Mutational analysis of a minibinder designed against a Bacteroidota PIN domain-containing protein

Target, a PIN domain-containing protein from Bacteroidota: MKIDFIADTNFLIYVHEGNELIAPFLEYNFGISFISEVELLGFKNISKSQESKLKELIKDCFLIEWNSKIKEKTIDLRKRYSIKLPDAIIAATSLVYGLPLVTADKGFSKIEELDLILFEI

Starting minibinder, 67 residues: MSIDEQIFELRQRLKELKALRDYRVFLDKKMAAGLSLEEAQAAFRELMDEIAAVSEEIARLERERAQ

The predicted pose of the binder on its target:
């Protein structure tokens, strides 16, 4: 199966919430970083119902695990830009795979080499 | 037109197309022009598909030039 885009954590929240504005993206195949899984499922006091629904959503994506290429790119980005570690891992994943990043976070725009699709409601 | 000139032209087109990928701005402009949300969303998908097609054509020409 071919991965079309990398998604960040917030995009997945919009999908989970059923926002109708994300409709044109639902026909594509998404990769997500492992860090997005950690962020989505790692809520303090997450209910079993919420967890089950989020696990189903994650299962529909290609989960991309940590590896040495992503590590090296993450380190490079953190040296060059003032960005949080989870965001750096997501950006690095996009760059290593050579795939556009779909995000609602304009903060990714400072990373010049990113092929960015901004999704802001 | 030479291969180099074709690649240059396509890279300019790609730059122009990628400048339109702010989804909220794109939808707002299309709907202000009279499109429904569904039509505007379809147009955005067409934009994404066109970007992919232009990118692939550039790659094809670069391989041809390397021969």
């Amino acid at each position: 199966m071919k991965i079309d885009f990398i998604a960040d954590t917030n995009f997945l929240i919009y999908v989970h919430e059923g926002n109708e504005l994300i409709a044109p993206f639902l026909e594509y195949n998404f990769g997500i970083s492992f860090i997005s899984e950690v962020e989505l499922l790692g809520f303090k006091n997450i209910s079993k119902s919420q967890e089950s629904k989020l696990k189903e959503l994650i299962k529909d994506c290609f989960l991309i695990e940590w590896n040495s290429k992503i590590k090296e790119k993450t380190i490079d980005l953190r040296k060059r830009y003032s960005i949080k570690l989870p965001d750096a891992i997501i950006a690095a994943t996009s760059l290593v795979y050579g795939l556009p990043l779909v995000t609602a976070d304009k903060g990714f725009s400072k990373i010049e080499e990113l092929d960015l699709i901004l999704f802001e409601i | 037109m030479s291969i180099d000139e074709q690649i240059f032209e396509l890279r300019q087109r790609l730059k122009e197309l990628k400048a339109l990928r702010d989804y909220r701005v794109f939808l707002d402009k299309k709907m202000a022009a009279g499109l429904s949300l569904e039509e505007a969303q379809a147009a955005f998908r067409e934009l994404m598909d066109e970007i992919a097609a232009v990118s692939e054509e550039i790659a094809r020409l670069e391989r041809e030039r390397a021969q």

The target site combines a helical stretch (Glu20 to Phe25), the following loop (Glu27, Tyr28), a strand bearing Phe5, and a strand and tail running from Asp115 to Ile121. In the starting design, Lys18 and Arg21 of binder helix 1 form salt bridges with target Asp115, and Tyr23 of helix 2 lies among target Leu21, Pro24, Phe25 and Phe119. Binder helix 3 presents Leu37, Gln41, Phe44, Arg45, Met48 and Asp49, mainly to the helical stretch and its loop.

All structures and mutational effects are computed predictions, not measurements. Each design is made from and compared with the parent sequence, meaning the best design up to that point.

(1) In this binder, p.Glu38Asp + p.Gln41Met is predicted to boost binding. In helix 3, Gln41 hydrogen-bonds to the backbone of target Glu20 and Leu21 and touches target Pro24. Met41 gives up those bonds and lies against target Leu21 and Pro24, while binder Tyr23 gains contact with target Ile121 and binder Met48 with target Pro24. Position 38 has no consistent partner before or after. Better nonpolar packing is a plausible cause, although the effects of the two mutations cannot be separated. Both are carried forward.

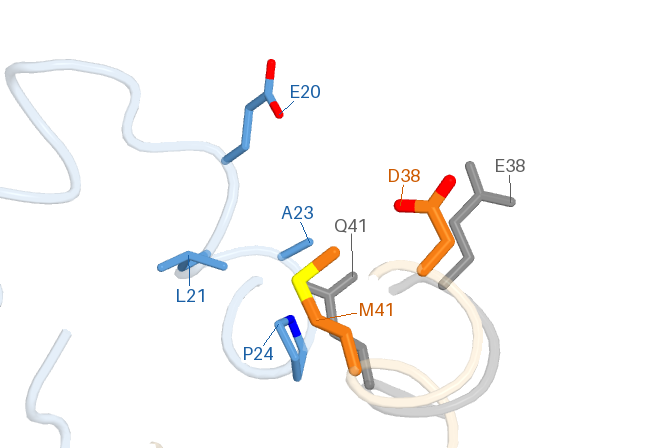
Close-up of p.Glu38Asp + p.Gln41Met, with old side chains in gray, new ones in orange, and target Glu20, Leu21, Ala23 and Pro24 in blue. Only one of the repeated predictions is pictured each time, with dashes for its possible hydrogen bonds; the text counts only contacts that most of the models share.

(2) The p.Met48Lys change is predicted to hurt binding severely. Met48, in helix 3, fills a hydrophobic patch formed by target Phe5, Pro24, Phe25 and Tyr28. With lysine there, the binder cannot be placed reliably on the target. The side chains are similar in length, so the likely problem is the cost of burying a charge. The parent sequence is retained.

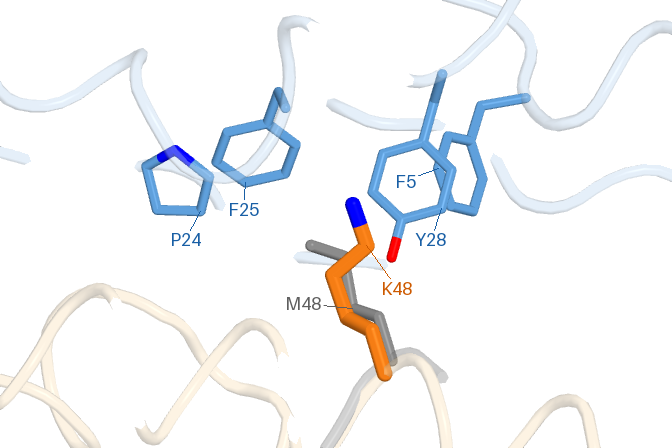
The p.Met48Lys variant laid onto the parent's pose, with target Phe5, Pro24, Phe25 and Tyr28.

(3) The binder with p.Ala53Gly is comparable to the parent sequence in predicted binding. Neither alanine nor glycine at this helix 3 position keeps a contact with the target. Glycine generally destabilizes helices, but no such penalty is evident here. The mutation is not adopted.

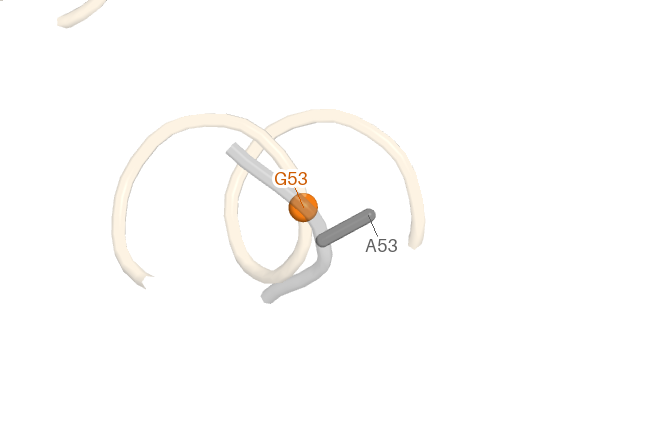
Close-up of p.Ala53Gly, with no target residue near enough to be drawn.

(4) If this binder carries p.Ala19Gly + p.Met41Ala, it is expected to bind the target much less strongly. Ala41 still touches target Pro24 but no longer reaches target Leu21, and the contacts that binder Tyr23 and Met48 gain in design 1 disappear. Position 19 has no regular target contact in either form, though glycine could loosen helix 1. Lost packing and added flexibility may both contribute, and neither mutation is kept.

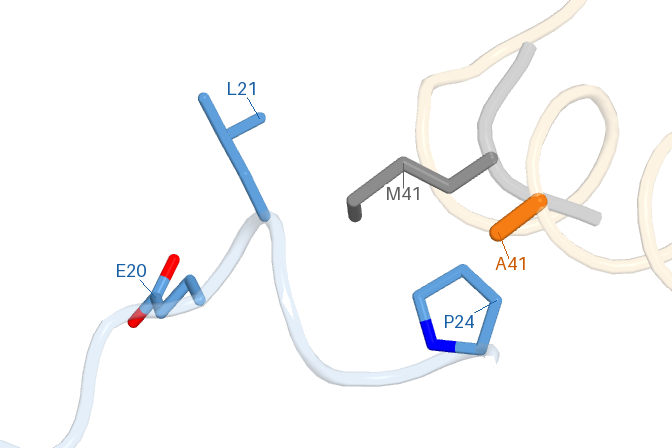
Close-up of p.Met41Ala with target Glu20, Leu21 and Pro24.

(5) In this binder, p.Arg24Met sharply reduces predicted binding. Arg24, near the start of helix 2, rests against target Ile121 and hydrogen-bonds to its backbone. The methionine design yields no dependable model of the complex. Its side chain cannot donate that hydrogen bond and may offer nothing in its place to steady the target's tail. The parent sequence stands.

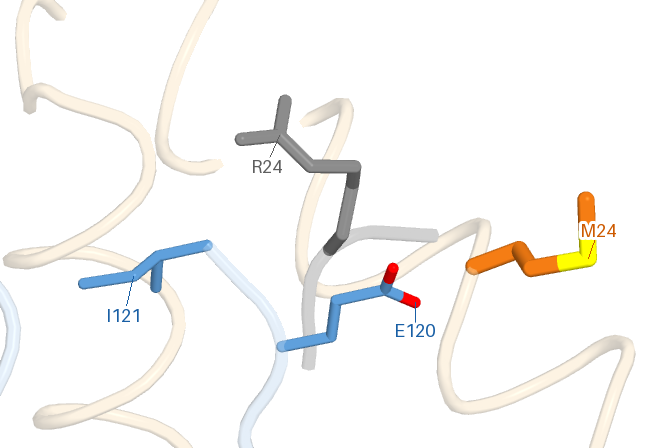
The p.Arg24Met variant superimposed on the parent's pose, with target Glu120 and Ile121.

(6) The p.Met48Glu change hurts computed binding. Glu48 stays against target Phe5 and reaches Ile117, but leaves target Pro24, Phe25 and Tyr28. Binder Met41 picks up target Ala23, whereas binder Arg21 loses its hydrogen bond to target Leu116 and binder Tyr23 loses target Ile121. Together with design 2, this suggests that the patch prefers a nonpolar side chain to a charge of either sign. Met48 is retained.

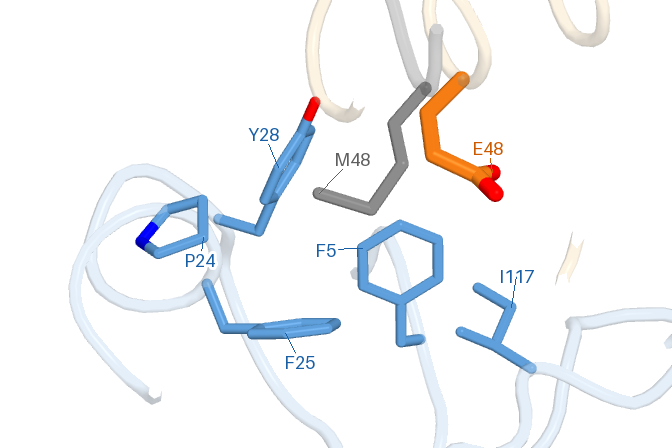
Close-up of p.Met48Glu with target Phe5, Pro24, Phe25, Tyr28 and Ile117.

(7) The binder with p.Arg45Lys is a stronger predicted hit than the parent sequence. Both side chains extend from helix 3 along target Glu27 and Tyr28 and form a salt bridge with Glu27. Lys45 adds a backbone hydrogen bond to target Tyr28. Its smaller charged group may let the helix settle better against the loop while preserving the ion pair. The mutation is carried forward.

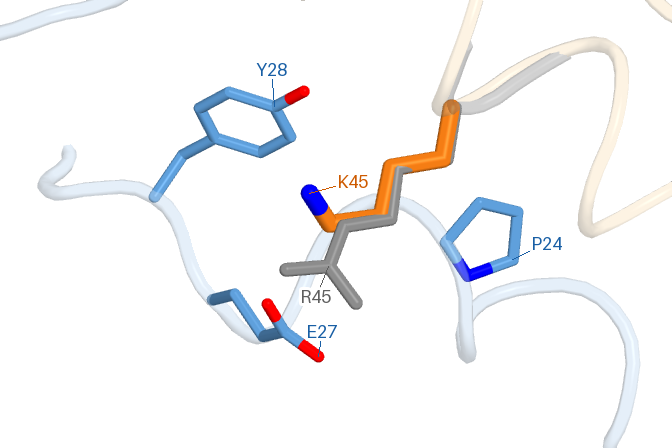
Close-up of p.Arg45Lys with target Pro24, Glu27 and Tyr28.

(8) If this binder carries p.Leu27Trp, it is expected to bind far less strongly. Binder Leu27, in helix 2, only grazes target Leu21, yet the tryptophan design has no reliably modelled binding mode. That slight contact does not explain the loss. The bulky indole may crowd the interface or the binder's own helices. Leu27 is retained.

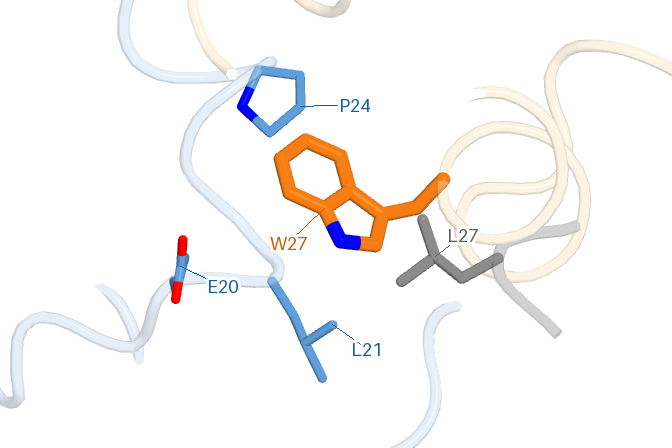
Close-up of p.Leu27Trp with target Glu20, Leu21 and Pro24.

(9) In this binder, p.Arg21Lys + p.Met41Ala greatly reduces predicted binding. Binder Arg21 ties helix 1 to the target strand: it pairs with Asp115, hydrogen-bonds to the Leu116 backbone, lies on Ile117 and bonds main chain to main chain with Leu118. Binder Met41 covers target Leu21 and Pro24. The double mutant cannot be positioned with confidence. Lysine may not reproduce arginine's bonding, but p.Met41Ala also appears in design 4, so the loss cannot be assigned to position 21. Neither mutation is kept.

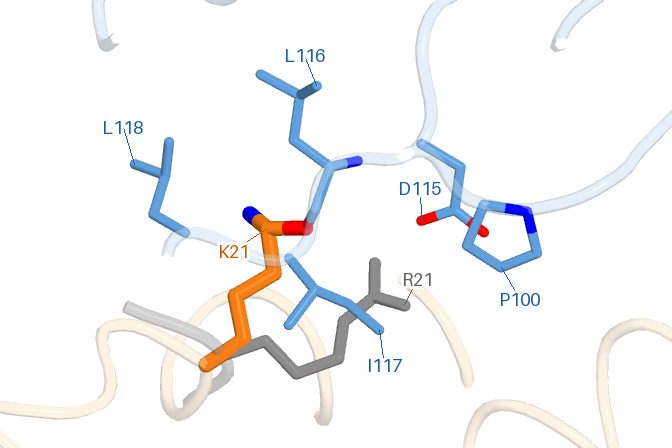
Close-up of p.Arg21Lys with target Pro100, Asp115, Leu116, Ile117 and Leu118.

(10) The p.Leu37Asn change is predicted to hurt binding. Leu37, in helix 3, sits against target Leu21, which the polar asparagine only brushes. Binder Asp22 is no longer close to the like-charged target Glu120, but any benefit appears to be outweighed by the lost hydrophobic contact. The parent sequence is unchanged.

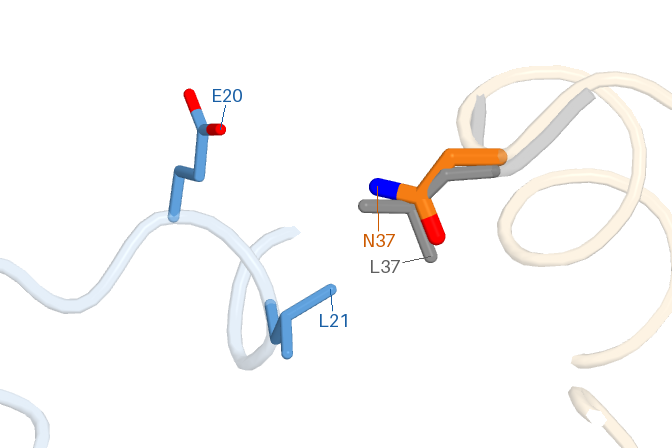
Close-up of p.Leu37Asn with target Glu20 and Leu21.

(11) The binder with p.Asp22Ile is a stronger computed hit than the parent sequence. Asp22, in the loop between helices 1 and 2, contacts target Leu118 but puts a negative charge near target Glu120. Ile22 touches these residues only lightly, and binder Arg24 gains a main-chain hydrogen bond with the Glu120 backbone. Relief of charge repulsion is therefore a likelier explanation than new packing. The mutation is carried forward.

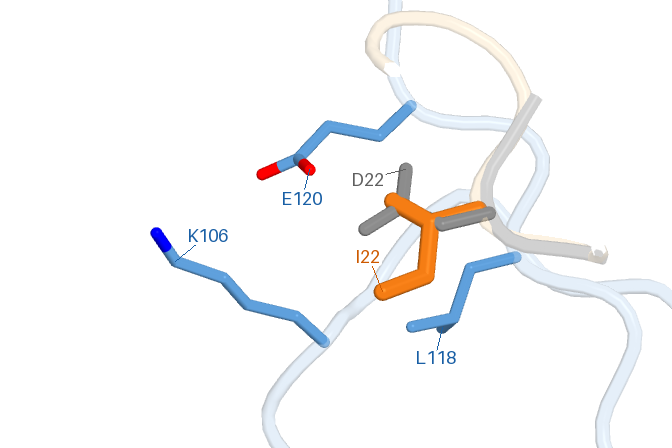
Close-up of p.Asp22Ile with target Lys106, Leu118 and Glu120.

(12) If this binder carries p.Arg24Glu, it is expected to bind much less strongly. Position 24 loses both its backbone bond with target Glu120 and its contact with target Ile121, and now holds a carboxylate near that of Glu120. Binder Met41 also loses a contact with target Ala23 seen in the parent. The mutation probably restores the kind of repulsion removed in design 11, and it is not kept.

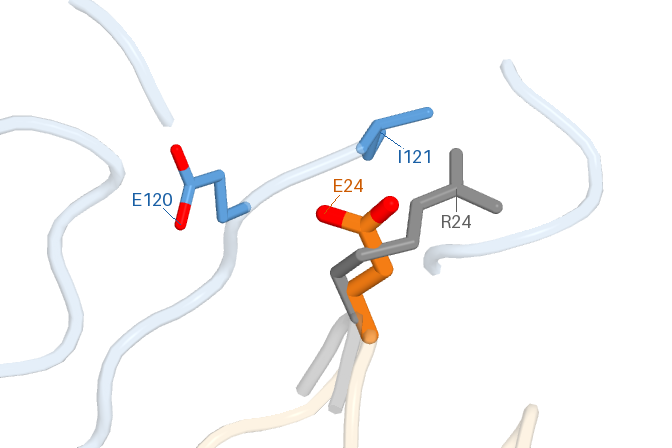
Close-up of p.Arg24Glu with target Glu120 and Ile121.

(13) In this binder, p.Arg24Asn strongly reduces modelled binding. Asn24 leans on target Glu120 but lacks arginine's backbone bond to it and does not reach target Ile121. Binder Tyr23 also loses Ile121, and binder Met41 loses target Ala23. Because asparagine is neutral, a looser hold on the target's tail seems costly even without repulsion. The parent sequence is retained.

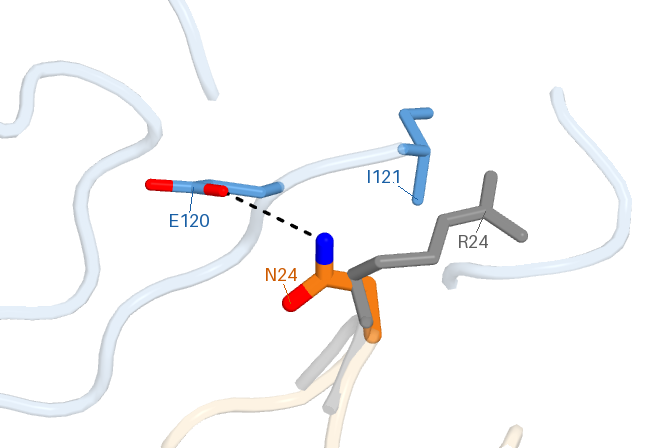
Close-up of p.Arg24Asn with target Glu120 and Ile121.

(14) The p.Lys45Met change is predicted to hurt binding greatly. Methionine keeps target Tyr28 but exchanges the Glu27 salt bridge for contact with target Pro24 and Phe25. Binder Tyr23 loses target Pro24 and Ile121, and binder Met41 loses target Ala23. Nonpolar contact apparently cannot replace the ion pair, and may disturb neighboring packing. Lys45 stays.

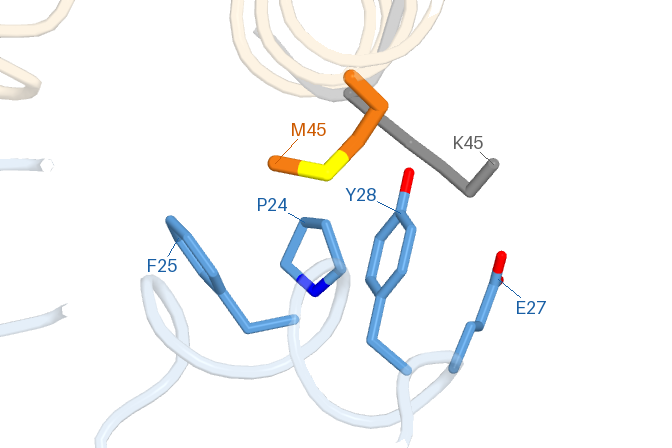
Close-up of p.Lys45Met with target Pro24, Phe25, Glu27 and Tyr28.

(15) The binder with p.Lys45Val is a far weaker predicted hit than the parent sequence. Valine touches target Pro24 and Glu27, but forms no salt bridge and misses target Tyr28. Binder Met41 and Met48 lose target Ala23 and Pro24, respectively. Both uncharged replacements thus fare poorly, which points to a need for positive charge opposite target Glu27. The mutation is not adopted.

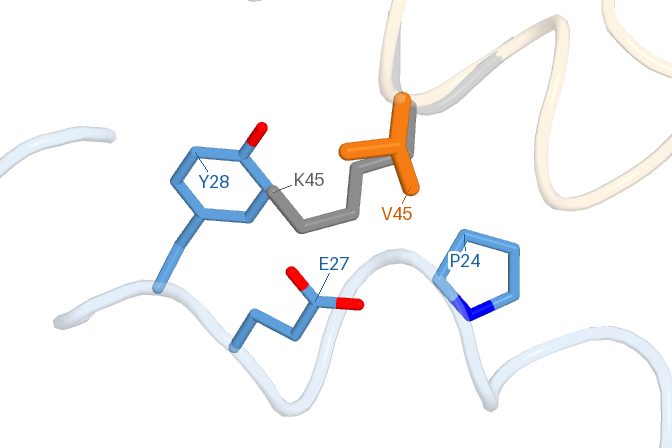
Close-up of p.Lys45Val with target Pro24, Glu27 and Tyr28.

(16) If this binder carries p.Met41Val, it is expected to bind far less strongly. Met41 spans target Leu21, Ala23 and Pro24, whereas the valine design gives no trustworthy arrangement of the complex. This single mutation isolates position 41 and, consistent with the alanine designs, suggests that hydrophobicity without reach is insufficient. Valine's branching is also less suited to a helix. Met41 is retained.

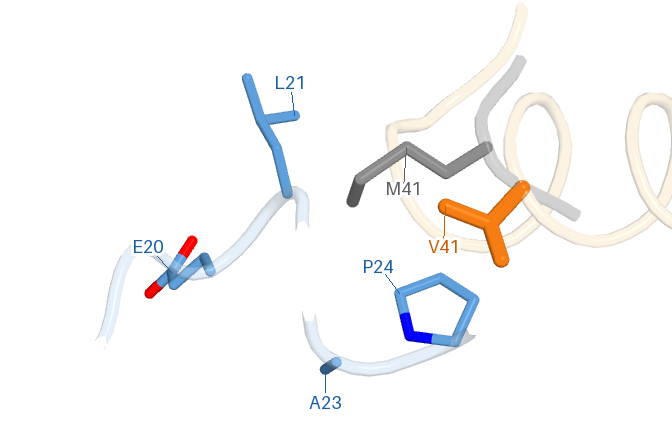
Close-up of p.Met41Val with target Glu20, Leu21, Ala23 and Pro24.

(17) In this binder, p.Arg24Pro boosts predicted binding. Proline has no amide hydrogen, and the backbone bond with target Glu120 disappears, as does the contact between binder Tyr23 and target Ile121. The ring, however, rests against both Glu120 and Ile121, and proline often suits the first turn of a helix. It may hold the target's tail through shape and rigidity, which methionine, glutamate and asparagine would not supply. The mutation is carried forward.

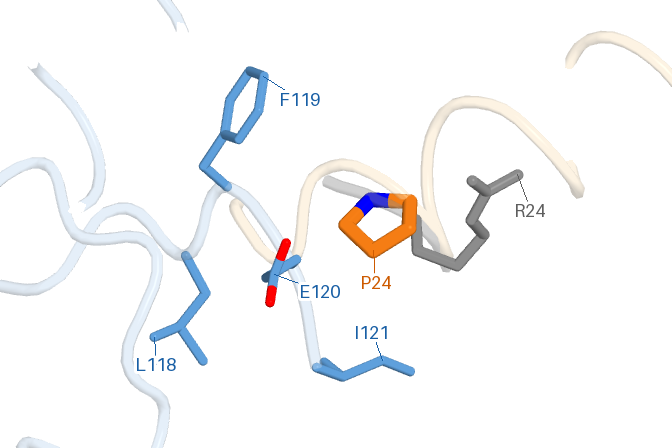
Close-up of p.Arg24Pro with target Leu118, Phe119, Glu120 and Ile121.

(18) The p.Phe44His change severely hurts predicted binding. Phe44, in helix 3, bridges target Phe25 and Ile117, linking the helical and strand portions of the site. With histidine, the binder's placement becomes uncertain. The smaller, more polar ring is presumably a poor match for this hydrophobic surface. Phe44 is retained.

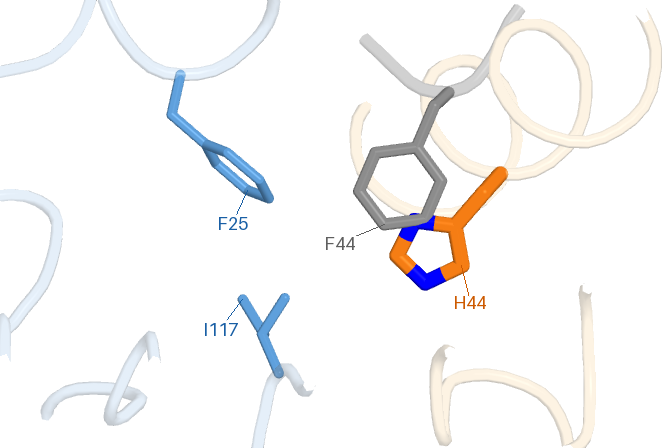
Close-up of p.Phe44His with target Phe25 and Ile117.

The best design overall is design 17, which carries p.Asp22Ile + p.Arg24Pro + p.Glu38Asp + p.Gln41Met + p.Arg45Lys. Its interface is modelled with confidence, and it is predicted to bind far better than the starting design.

Final sequence: MSIDEQIFELRQRLKELKALRIYPVFLDKKMAAGLSLDEAMAAFKELMDEIAAVSEEIARLERERAQ

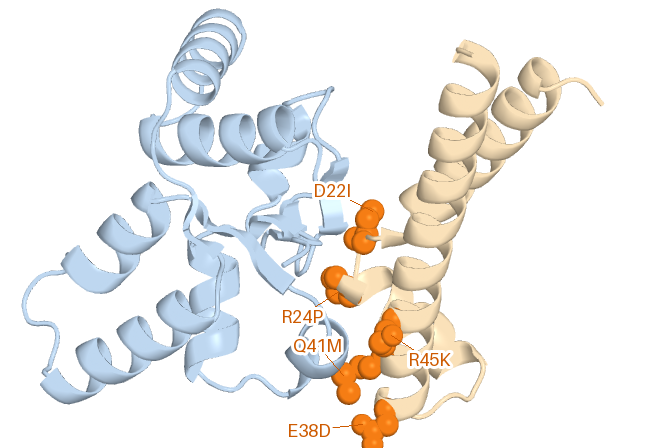
The whole final complex, with the target in pale blue, the binder in pale orange and side chains that differ from the start as orange spheres.

Against this target, the predictions favor a hydrophobic center built from binder Tyr23, Leu37, Met41, Phe44 and Met48, covering target Phe5, Leu21, Pro24, Phe25 and Ile117. Among the residues tried, they prefer long, flexible, nonpolar side chains at binder positions 41 and 48, a nonpolar aromatic ring at 44 and an aliphatic side chain at 37.

Around that center, they favor complementing the target's acidic residues. Binder position 45 does best with a positive charge facing target Glu27, with lysine ahead of arginine. Beside the target's tail, the preferred choices are an uncharged residue at binder position 22 and a residue at 24 that keeps contact with target Ile121, with proline ahead of arginine. The final model also pairs binder Lys18 and Arg21 with target Asp115, binder Asp49 with target Tyr28 and binder Glu56 with target Lys2, while the backbones of binder Arg21 and Tyr23 bond to target Leu118. No design tests those binder residues individually.

The predictions disfavor charged or polar replacements at binder positions 37, 44 and 48, short side chains at 41, loss of the charge at 45, acidic residues near target Glu120, and a side chain as bulky as tryptophan at binder position 27.